Student: How does a small helical binder hold a site where greasy side chains sit among positive charges, amides and exposed loop backbone? The target is a phage head-tail connector protein from Bacillota, and the binder has 68 residues.

The target sequence is: MLENIKDILEIQDDSKDKIISEYIEKVTQKVLNYCNIKSLPKKLEEFVEDKVISIIQYKLKNSNNKEVKSIQRGDTRIEYEASSEKDERILLSFEADEMRELNNFRKVVW

The starting binder is: SLSEETILRILLAIVRLFIRLKREGASEEAILEAQDLFFDLHRYVREHIEGPSEELKDAFRYYYDEIQ

Tutor: It has to cover the nonpolar surface while leaving polar groups with partners. At the start, its second helix runs from the target's helical A96, R100 and N103 to the loop spanning R106 to W110, which its third helix also meets. All the structures and binding outcomes here are computer predictions, not measurements.

Student: In the first round, would Y64I tighten or loosen the grip on the target?

Tutor: Tighten it, by prediction, so this becomes the parent sequence, the best so far and the base for further mutations. In helix 3, tyrosine touches target V108 and hydrogen-bonds to the backbone of R106. Isoleucine gives up that bond but lies against both K107 and V108. Binder F60 now reaches V108, and binder Q68 bonds to the target backbone at N103 and R106. The smaller side chain may let its neighbours settle closer.

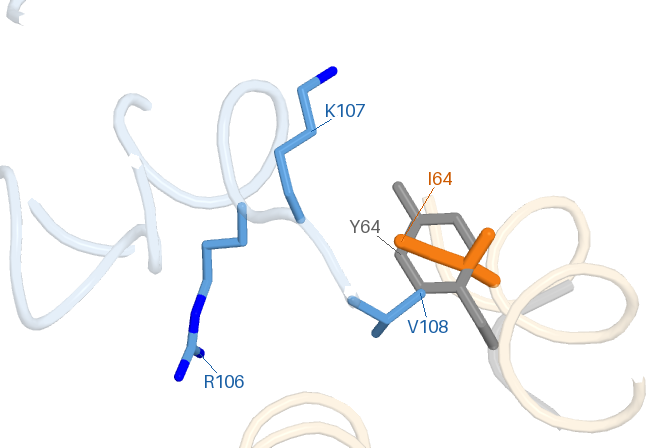
Y64I beside target R106, K107 and V108, with the old side chain gray, the new one orange and target residues blue. Here and below, any dashes link polar atoms that lie close in one sampled model; only those that persist from model to model count as bonds in the text.

Student: After F39W, does the binder hold the target more or less avidly?

Tutor: Apparently neither; predicted binding looks unchanged, and the parent sequence stays. In helix 2, tryptophan keeps phenylalanine's contacts with target R106 and V108 and adds N103. Meanwhile, target R100 trades binder E28 for E29 and D36, and binder L32 leaves target A96. The gains and losses may cancel.

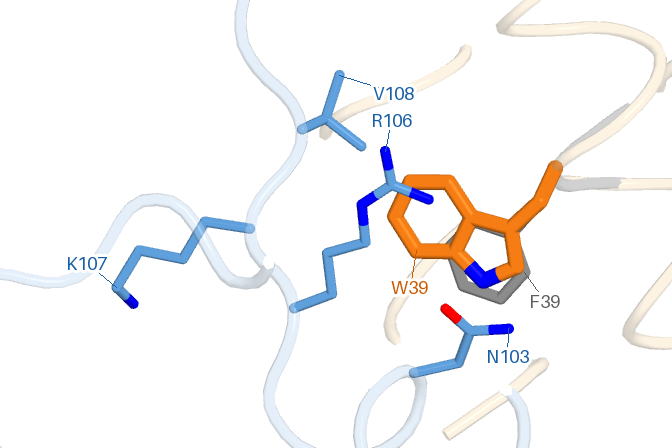
F39W near target N103, R106, K107 and V108, with the old binder laid onto the new pose.

Student: Tell me whether the D36Q variant gains or loses affinity.

Tutor: It gains a great deal of predicted affinity and becomes the parent sequence. Aspartate in helix 2 hydrogen-bonds to target Y34 and forms a salt bridge with R106. Glutamine keeps Y34 and exchanges the bridge for a hydrogen bond to N103, while binder L32 picks up target M99. A longer, neutral amide can both donate and accept hydrogen bonds, and probably costs less to withdraw from water.

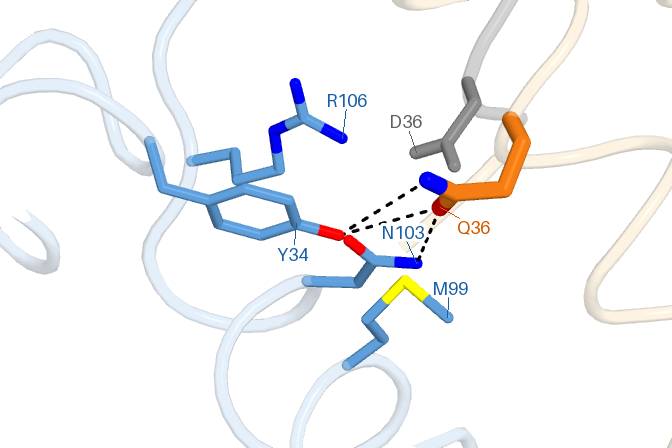
D36Q with target Y34, M99, N103 and R106.

Student: Does L32V/R43K/P52S/R61L damage the interface?

Tutor: Yes, binding likely suffers badly, and these mutations are dropped. Valine at 32 no longer reaches target A96, and serine in the binder's loop only grazes W110, where proline rested. Lysine at 43 eases a close approach to the like-charged target R106, and leucine at 61 gains V108, but binder F38 and F60 lose that valine. Poorer nonpolar packing may be responsible, though no single mutation can be blamed.

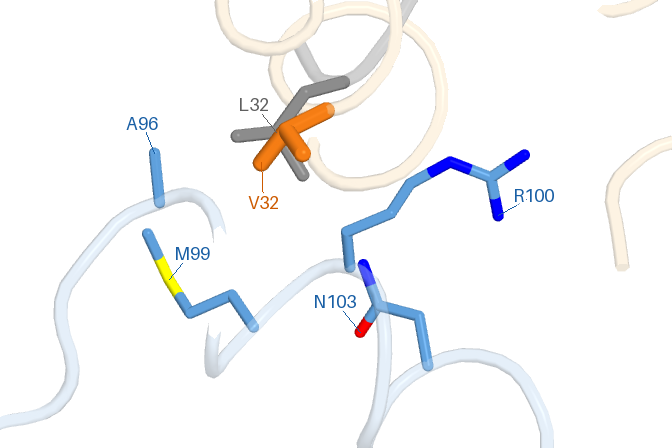
L32V with target A96, M99, R100 and N103.

Student: What's the likely effect of E29D/F39W/H42W/R61E?

Tutor: Likely a gain in binding, and all four enter the parent sequence. Position 29, previously without a steady partner, forms a salt bridge with target R100. Tryptophan at 39 adds target K107 to R106 and V108. Tryptophan at 42 keeps histidine's contact with target W110 and its bond to the V109 backbone, exchanging V108 for the target's N36. Glutamate at 61 lies against target V108 and hydrogen-bonds to W110, which arginine only brushed. F39W alone made little difference earlier, so the benefit probably involves the others or the combination.

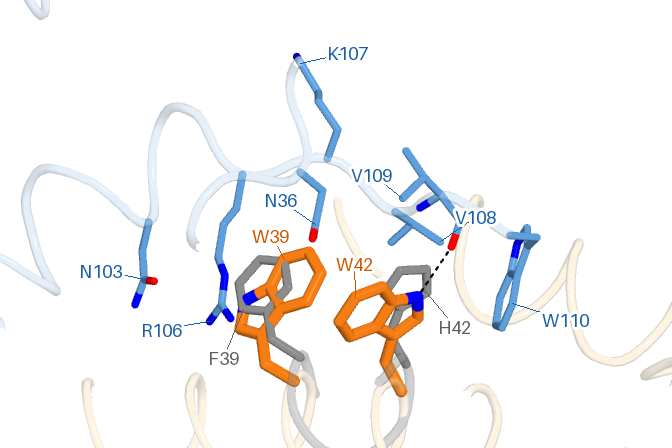
H42W and F39W with target N36, N103 and R106 through W110.

Student: For binding, is W39D an upgrade or a downgrade?

Tutor: A steep predicted downgrade, so tryptophan stays. Its ring covers target R106, K107 and V108, whereas the aspartate variant cannot be placed reliably on the target. An acid might seem suited to arginine and lysine, but their long hydrocarbon stems are also a packing surface, which a broad ring probably serves better.

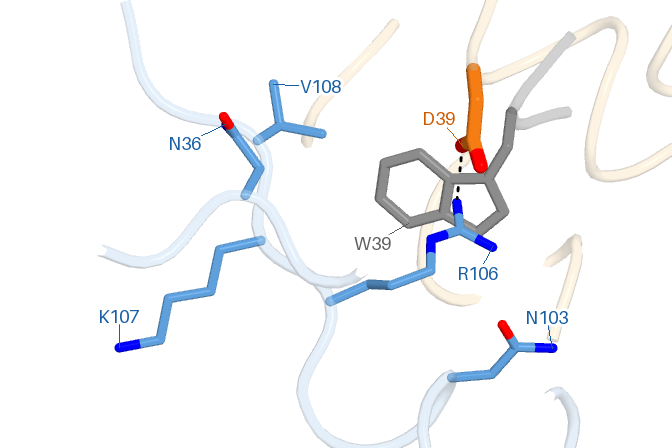
W39D with target N36, N103, R106, K107 and V108.

Student: Would W39N tighten or loosen the grip?

Tutor: Loosen it greatly, in the prediction, and it is set aside. Again there is no trustworthy bound arrangement once the ring over target R106 to V108 is gone. Asparagine is neutral, so charge alone is unlikely to explain the previous round. Both replacements are small and polar, suggesting that this position needs a large nonpolar face.

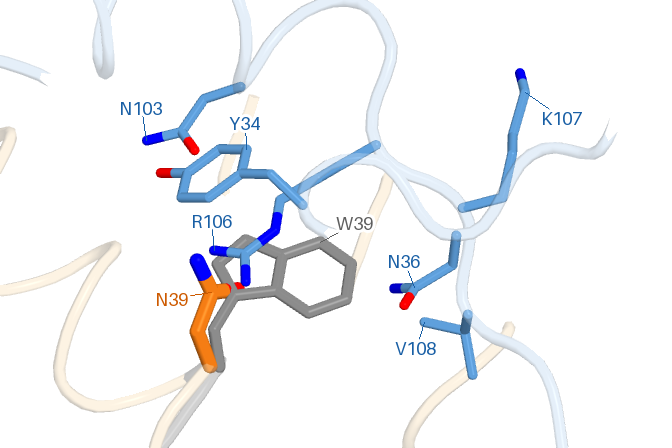
W39N laid onto the earlier design's pose, near target Y34, N36, N103 and R106 through V108.

Student: After E28T/F38N/R46K/E61Q, does it bind more or less avidly?

Tutor: Less avidly, the prediction suggests, so the parent sequence stands. Threonine at 28 still touches target R100 but cannot form the salt bridge. Asparagine at 38 leaves target V108. Lysine at 46 stays against target W110 but loses the V109 backbone bond, and glutamine at 61 loses the W110 bond and most of its contact with V108. Each gives something up, and their shares cannot be separated.

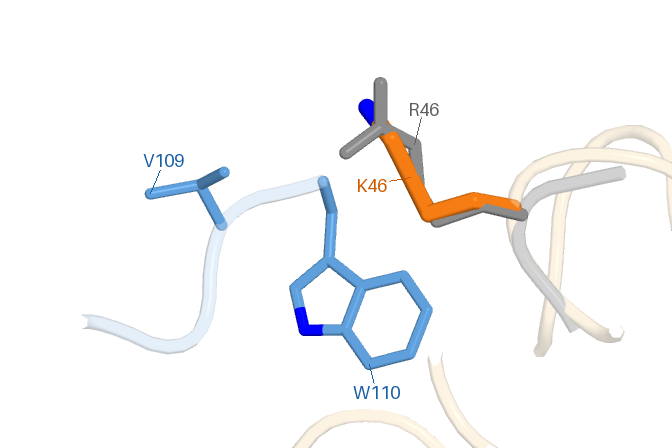
R46K with target V109 and W110.

Student: Tell me whether D29E/Q36S/F60L/Q68N gains or loses affinity.

Tutor: It loses predicted affinity heavily and is not kept. Glutamate at 29 lets go of target R100, serine at 36 misses Y34 and N103, and asparagine at 68 loses the backbone bonds to N103 and R106. Leucine at 60 still meets target W110. Side-chain length plausibly matters even when polarity is conserved, although this round isolates no mutation.

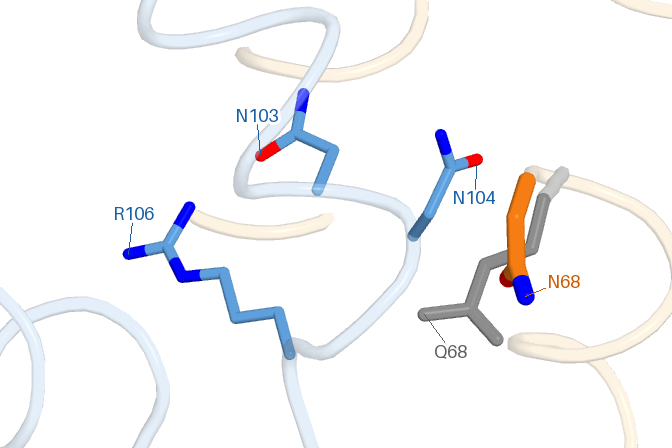
Q68N with target N103, N104 and R106.

Student: Can you tell me whether L32Y damages the interface?

Tutor: Yes, binding likely suffers severely, so leucine remains. Tyrosine touches the same target residues, A96, M99 and R100, but binder E28 stops packing against R100 and binder Q36 loses its bond to target Y34. The larger, rigid ring may wedge against the target helix and disturb neighbouring contacts.

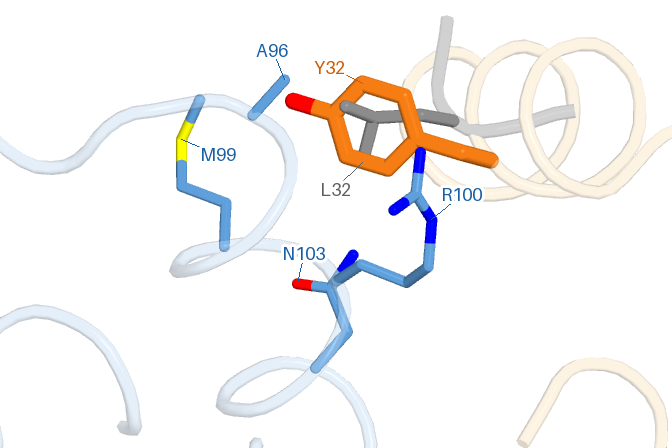
L32Y with target A96, M99, R100 and N103.

Student: What's the likely effect of I64Y?

Tutor: Likely a loss in binding, and isoleucine is retained. Tyrosine recovers its bond to the target's R106 backbone but gives up K107, and binder Q68 loses its backbone bonds to N103 and R106. This mirrors the first round, supporting the idea that tyrosine competes with Q68 for the same stretch of target.

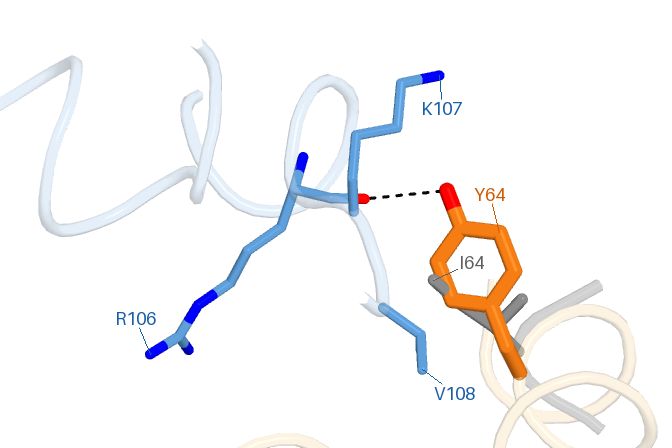
I64Y with target R106, K107 and V108.

Student: Is Q35H/Q36I/W39D/V45Y an upgrade or a downgrade?

Tutor: A large predicted downgrade, and it is discarded. In the parent sequence, Q35 bonds to target N103, Q36 to Y34 and N103, W39 covers R106 to V108, and V45 touches W110. The variant's placement is too uncertain to describe new contacts. W39D was very harmful alone, so we learn little about the other three.

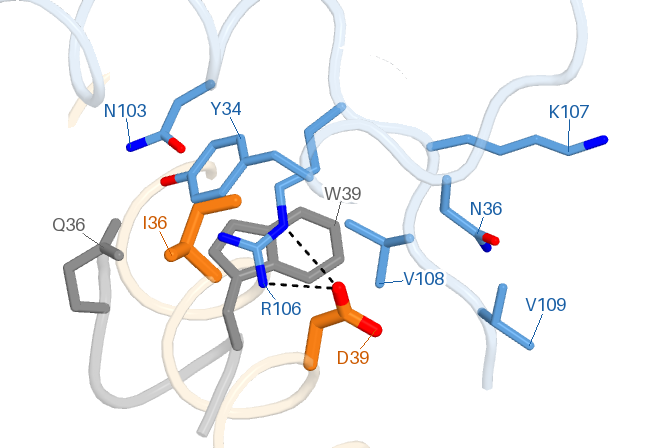
W39D and Q36I with target Y34, N36, N103 and R106 through V109.

Student: Would Q68Y tighten or loosen the grip?

Tutor: It is expected to loosen it, so glutamine stays at the binder's tip. Tyrosine rests on target N103 and keeps the backbone bond there, but loses the one to R106. Binder I64 also slips off target K107. Glutamine's amide seems better at bridging this backbone.

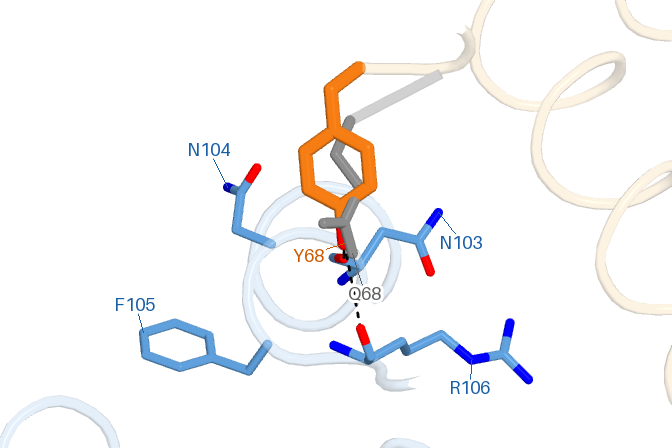
Q68Y with target N103, N104, F105 and R106.

Student: After F38M, is binding more or less avid?

Tutor: Less avid, as modelled, and phenylalanine is kept. Its ring in helix 2 sits against target V108, while methionine finds no lasting contact. Binder I64 loses target K107, and new contacts from binder W42 to V109 and P52 to W110 apparently don't compensate. A flexible chain may fill this space less well than a ring.

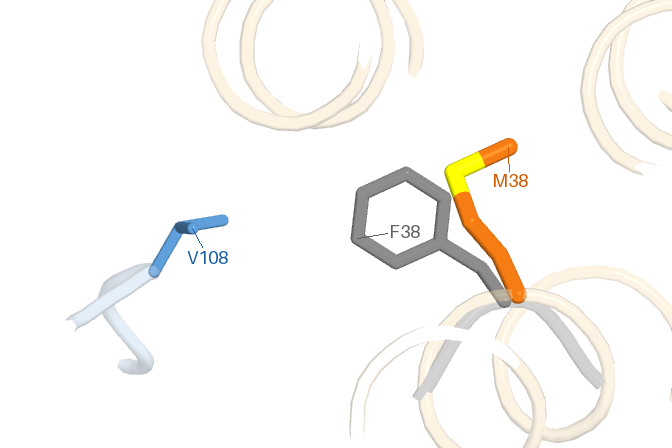
F38M with target V108.

Student: Does E28A/W39Y/K57R/F60W gain or lose affinity?

Tutor: It loses predicted affinity, leaving the parent sequence unchanged. Alanine at 28 forfeits the salt bridge to target R100, and tyrosine at 39 loses K107. Arginine at 57 adds a hydrogen bond with target W110 involving backbone, and tryptophan at 60 reaches V108 as well as W110. However, binder F38 loses V108, and binder E61 loses both V108 and W110. Crowding around the target loop is possible, but the cause isn't isolated.

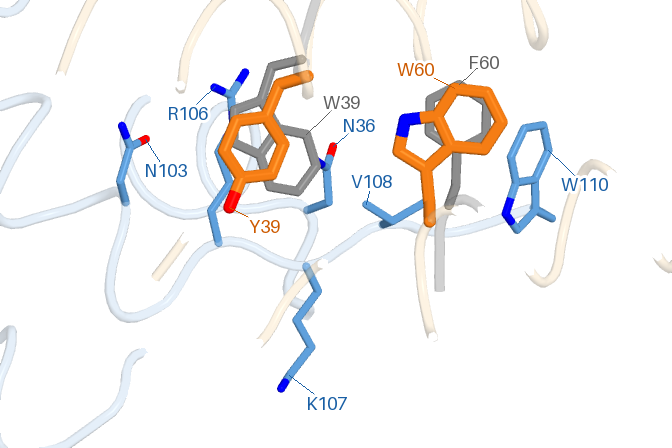
W39Y and F60W with target N36, N103, R106, K107, V108 and W110.

Student: Would Q68W damage the interface?

Tutor: Yes, binding likely suffers, so it is not carried forward. Tryptophan finds no stable partner where glutamine bonded to the target backbone at N103 and R106, and binder I64 again loses target K107. Taken with Q68Y, this suggests that well-placed hydrogen bonds matter more here than aromatic surface.

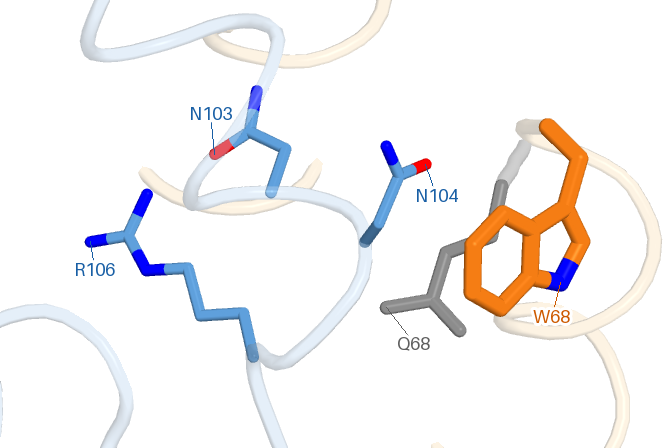
Q68W with target N103, N104 and R106.

Student: What effect is V45L likely to have?

Tutor: Likely no real change, so the parent sequence keeps valine. Either side chain reaches from helix 2 to target W110, and with leucine, binder W42 also touches target V109. There seems to be room for a slightly larger hydrocarbon, but no clear reward.

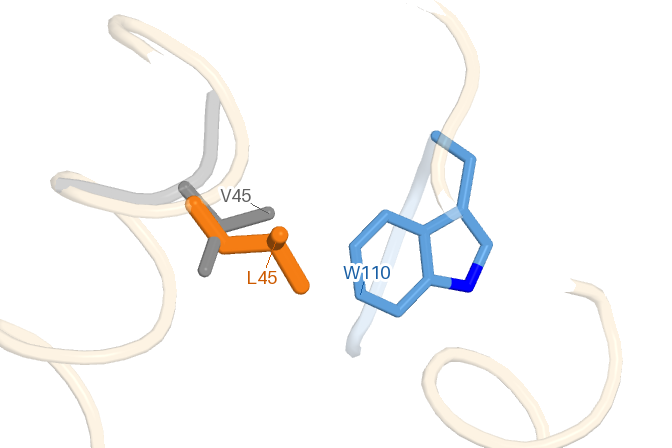
V45L with target W110.

Student: Is V45K an upgrade or a downgrade?

Tutor: A severe downgrade in predicted binding, and valine again stays. Lysine still touches target W110, but binder R46 comes away from that ring. Since leucine is tolerated, the likely problem is a positive charge placed in a nonpolar contact, next to an arginine.

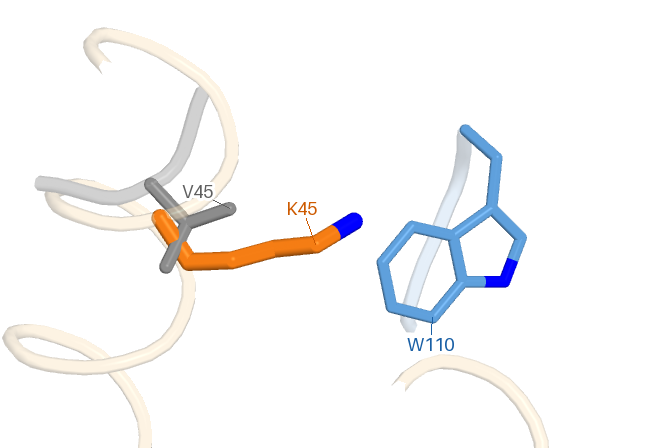
V45K with target W110.

Student: Would F38W tighten or loosen the grip?

Tutor: Neither, likely, and the parent sequence is retained. Tryptophan meets target V108 as phenylalanine does, and binder W42 adds target V109. Either ring holds a contact that methionine and asparagine lose, suggesting that aromatic shape matters more here than exact size.

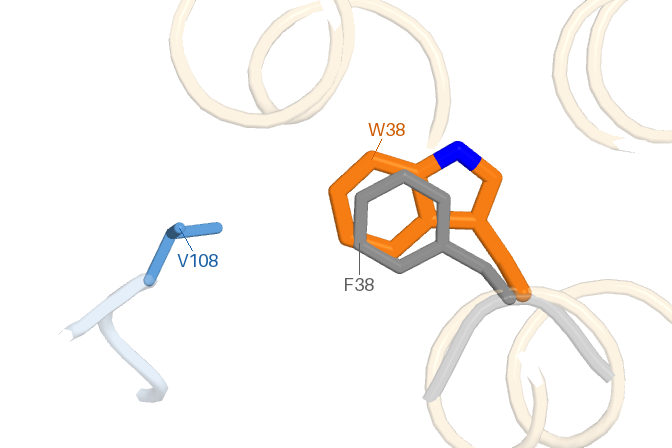
F38W with target V108.

Student: Which design comes out best overall?

Tutor: The parent sequence from round five, carrying E29D/D36Q/F39W/H42W/R61E/Y64I. It is predicted to bind far better than the start, with a confidently modelled interface.

Its sequence is: SLSEETILRILLAIVRLFIRLKREGASEDAILEAQQLFWDLWRYVREHIEGPSEELKDAFEYYIDEIQ

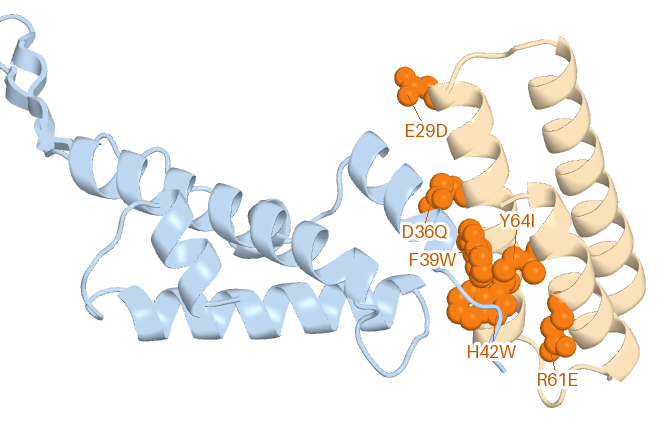
The whole final complex, with the target pale blue, the binder pale orange and side chains that differ from the start as orange spheres.

Student: What does this target want from a binder?

Tutor: The predictions favor nonpolar cover for the target loop from R106 to W110. On the binder, that means phenylalanine or tryptophan at 38 and 39, isoleucine at 64, and valine or leucine at 45. Binder W42, R46, K57, F60 and E61 surround target W110, with W42 and R46 also bonding to the V109 backbone, though none is tested alone.

Around that patch, they favor glutamine at 36 for target Y34 and N103, and at 68 for the target backbone. Against the target helix, they favor leucine at 32 and, less certainly, acids at 28 and 29 facing R100.

They disfavor small polar residues at 39, lysine at 45, methionine at 38, tyrosine at 32 or 64, and aromatic rings at 68. Several of these still touch the target while costing a neighbour its contact, so judge each side chain by what it lets the surrounding residues do as well.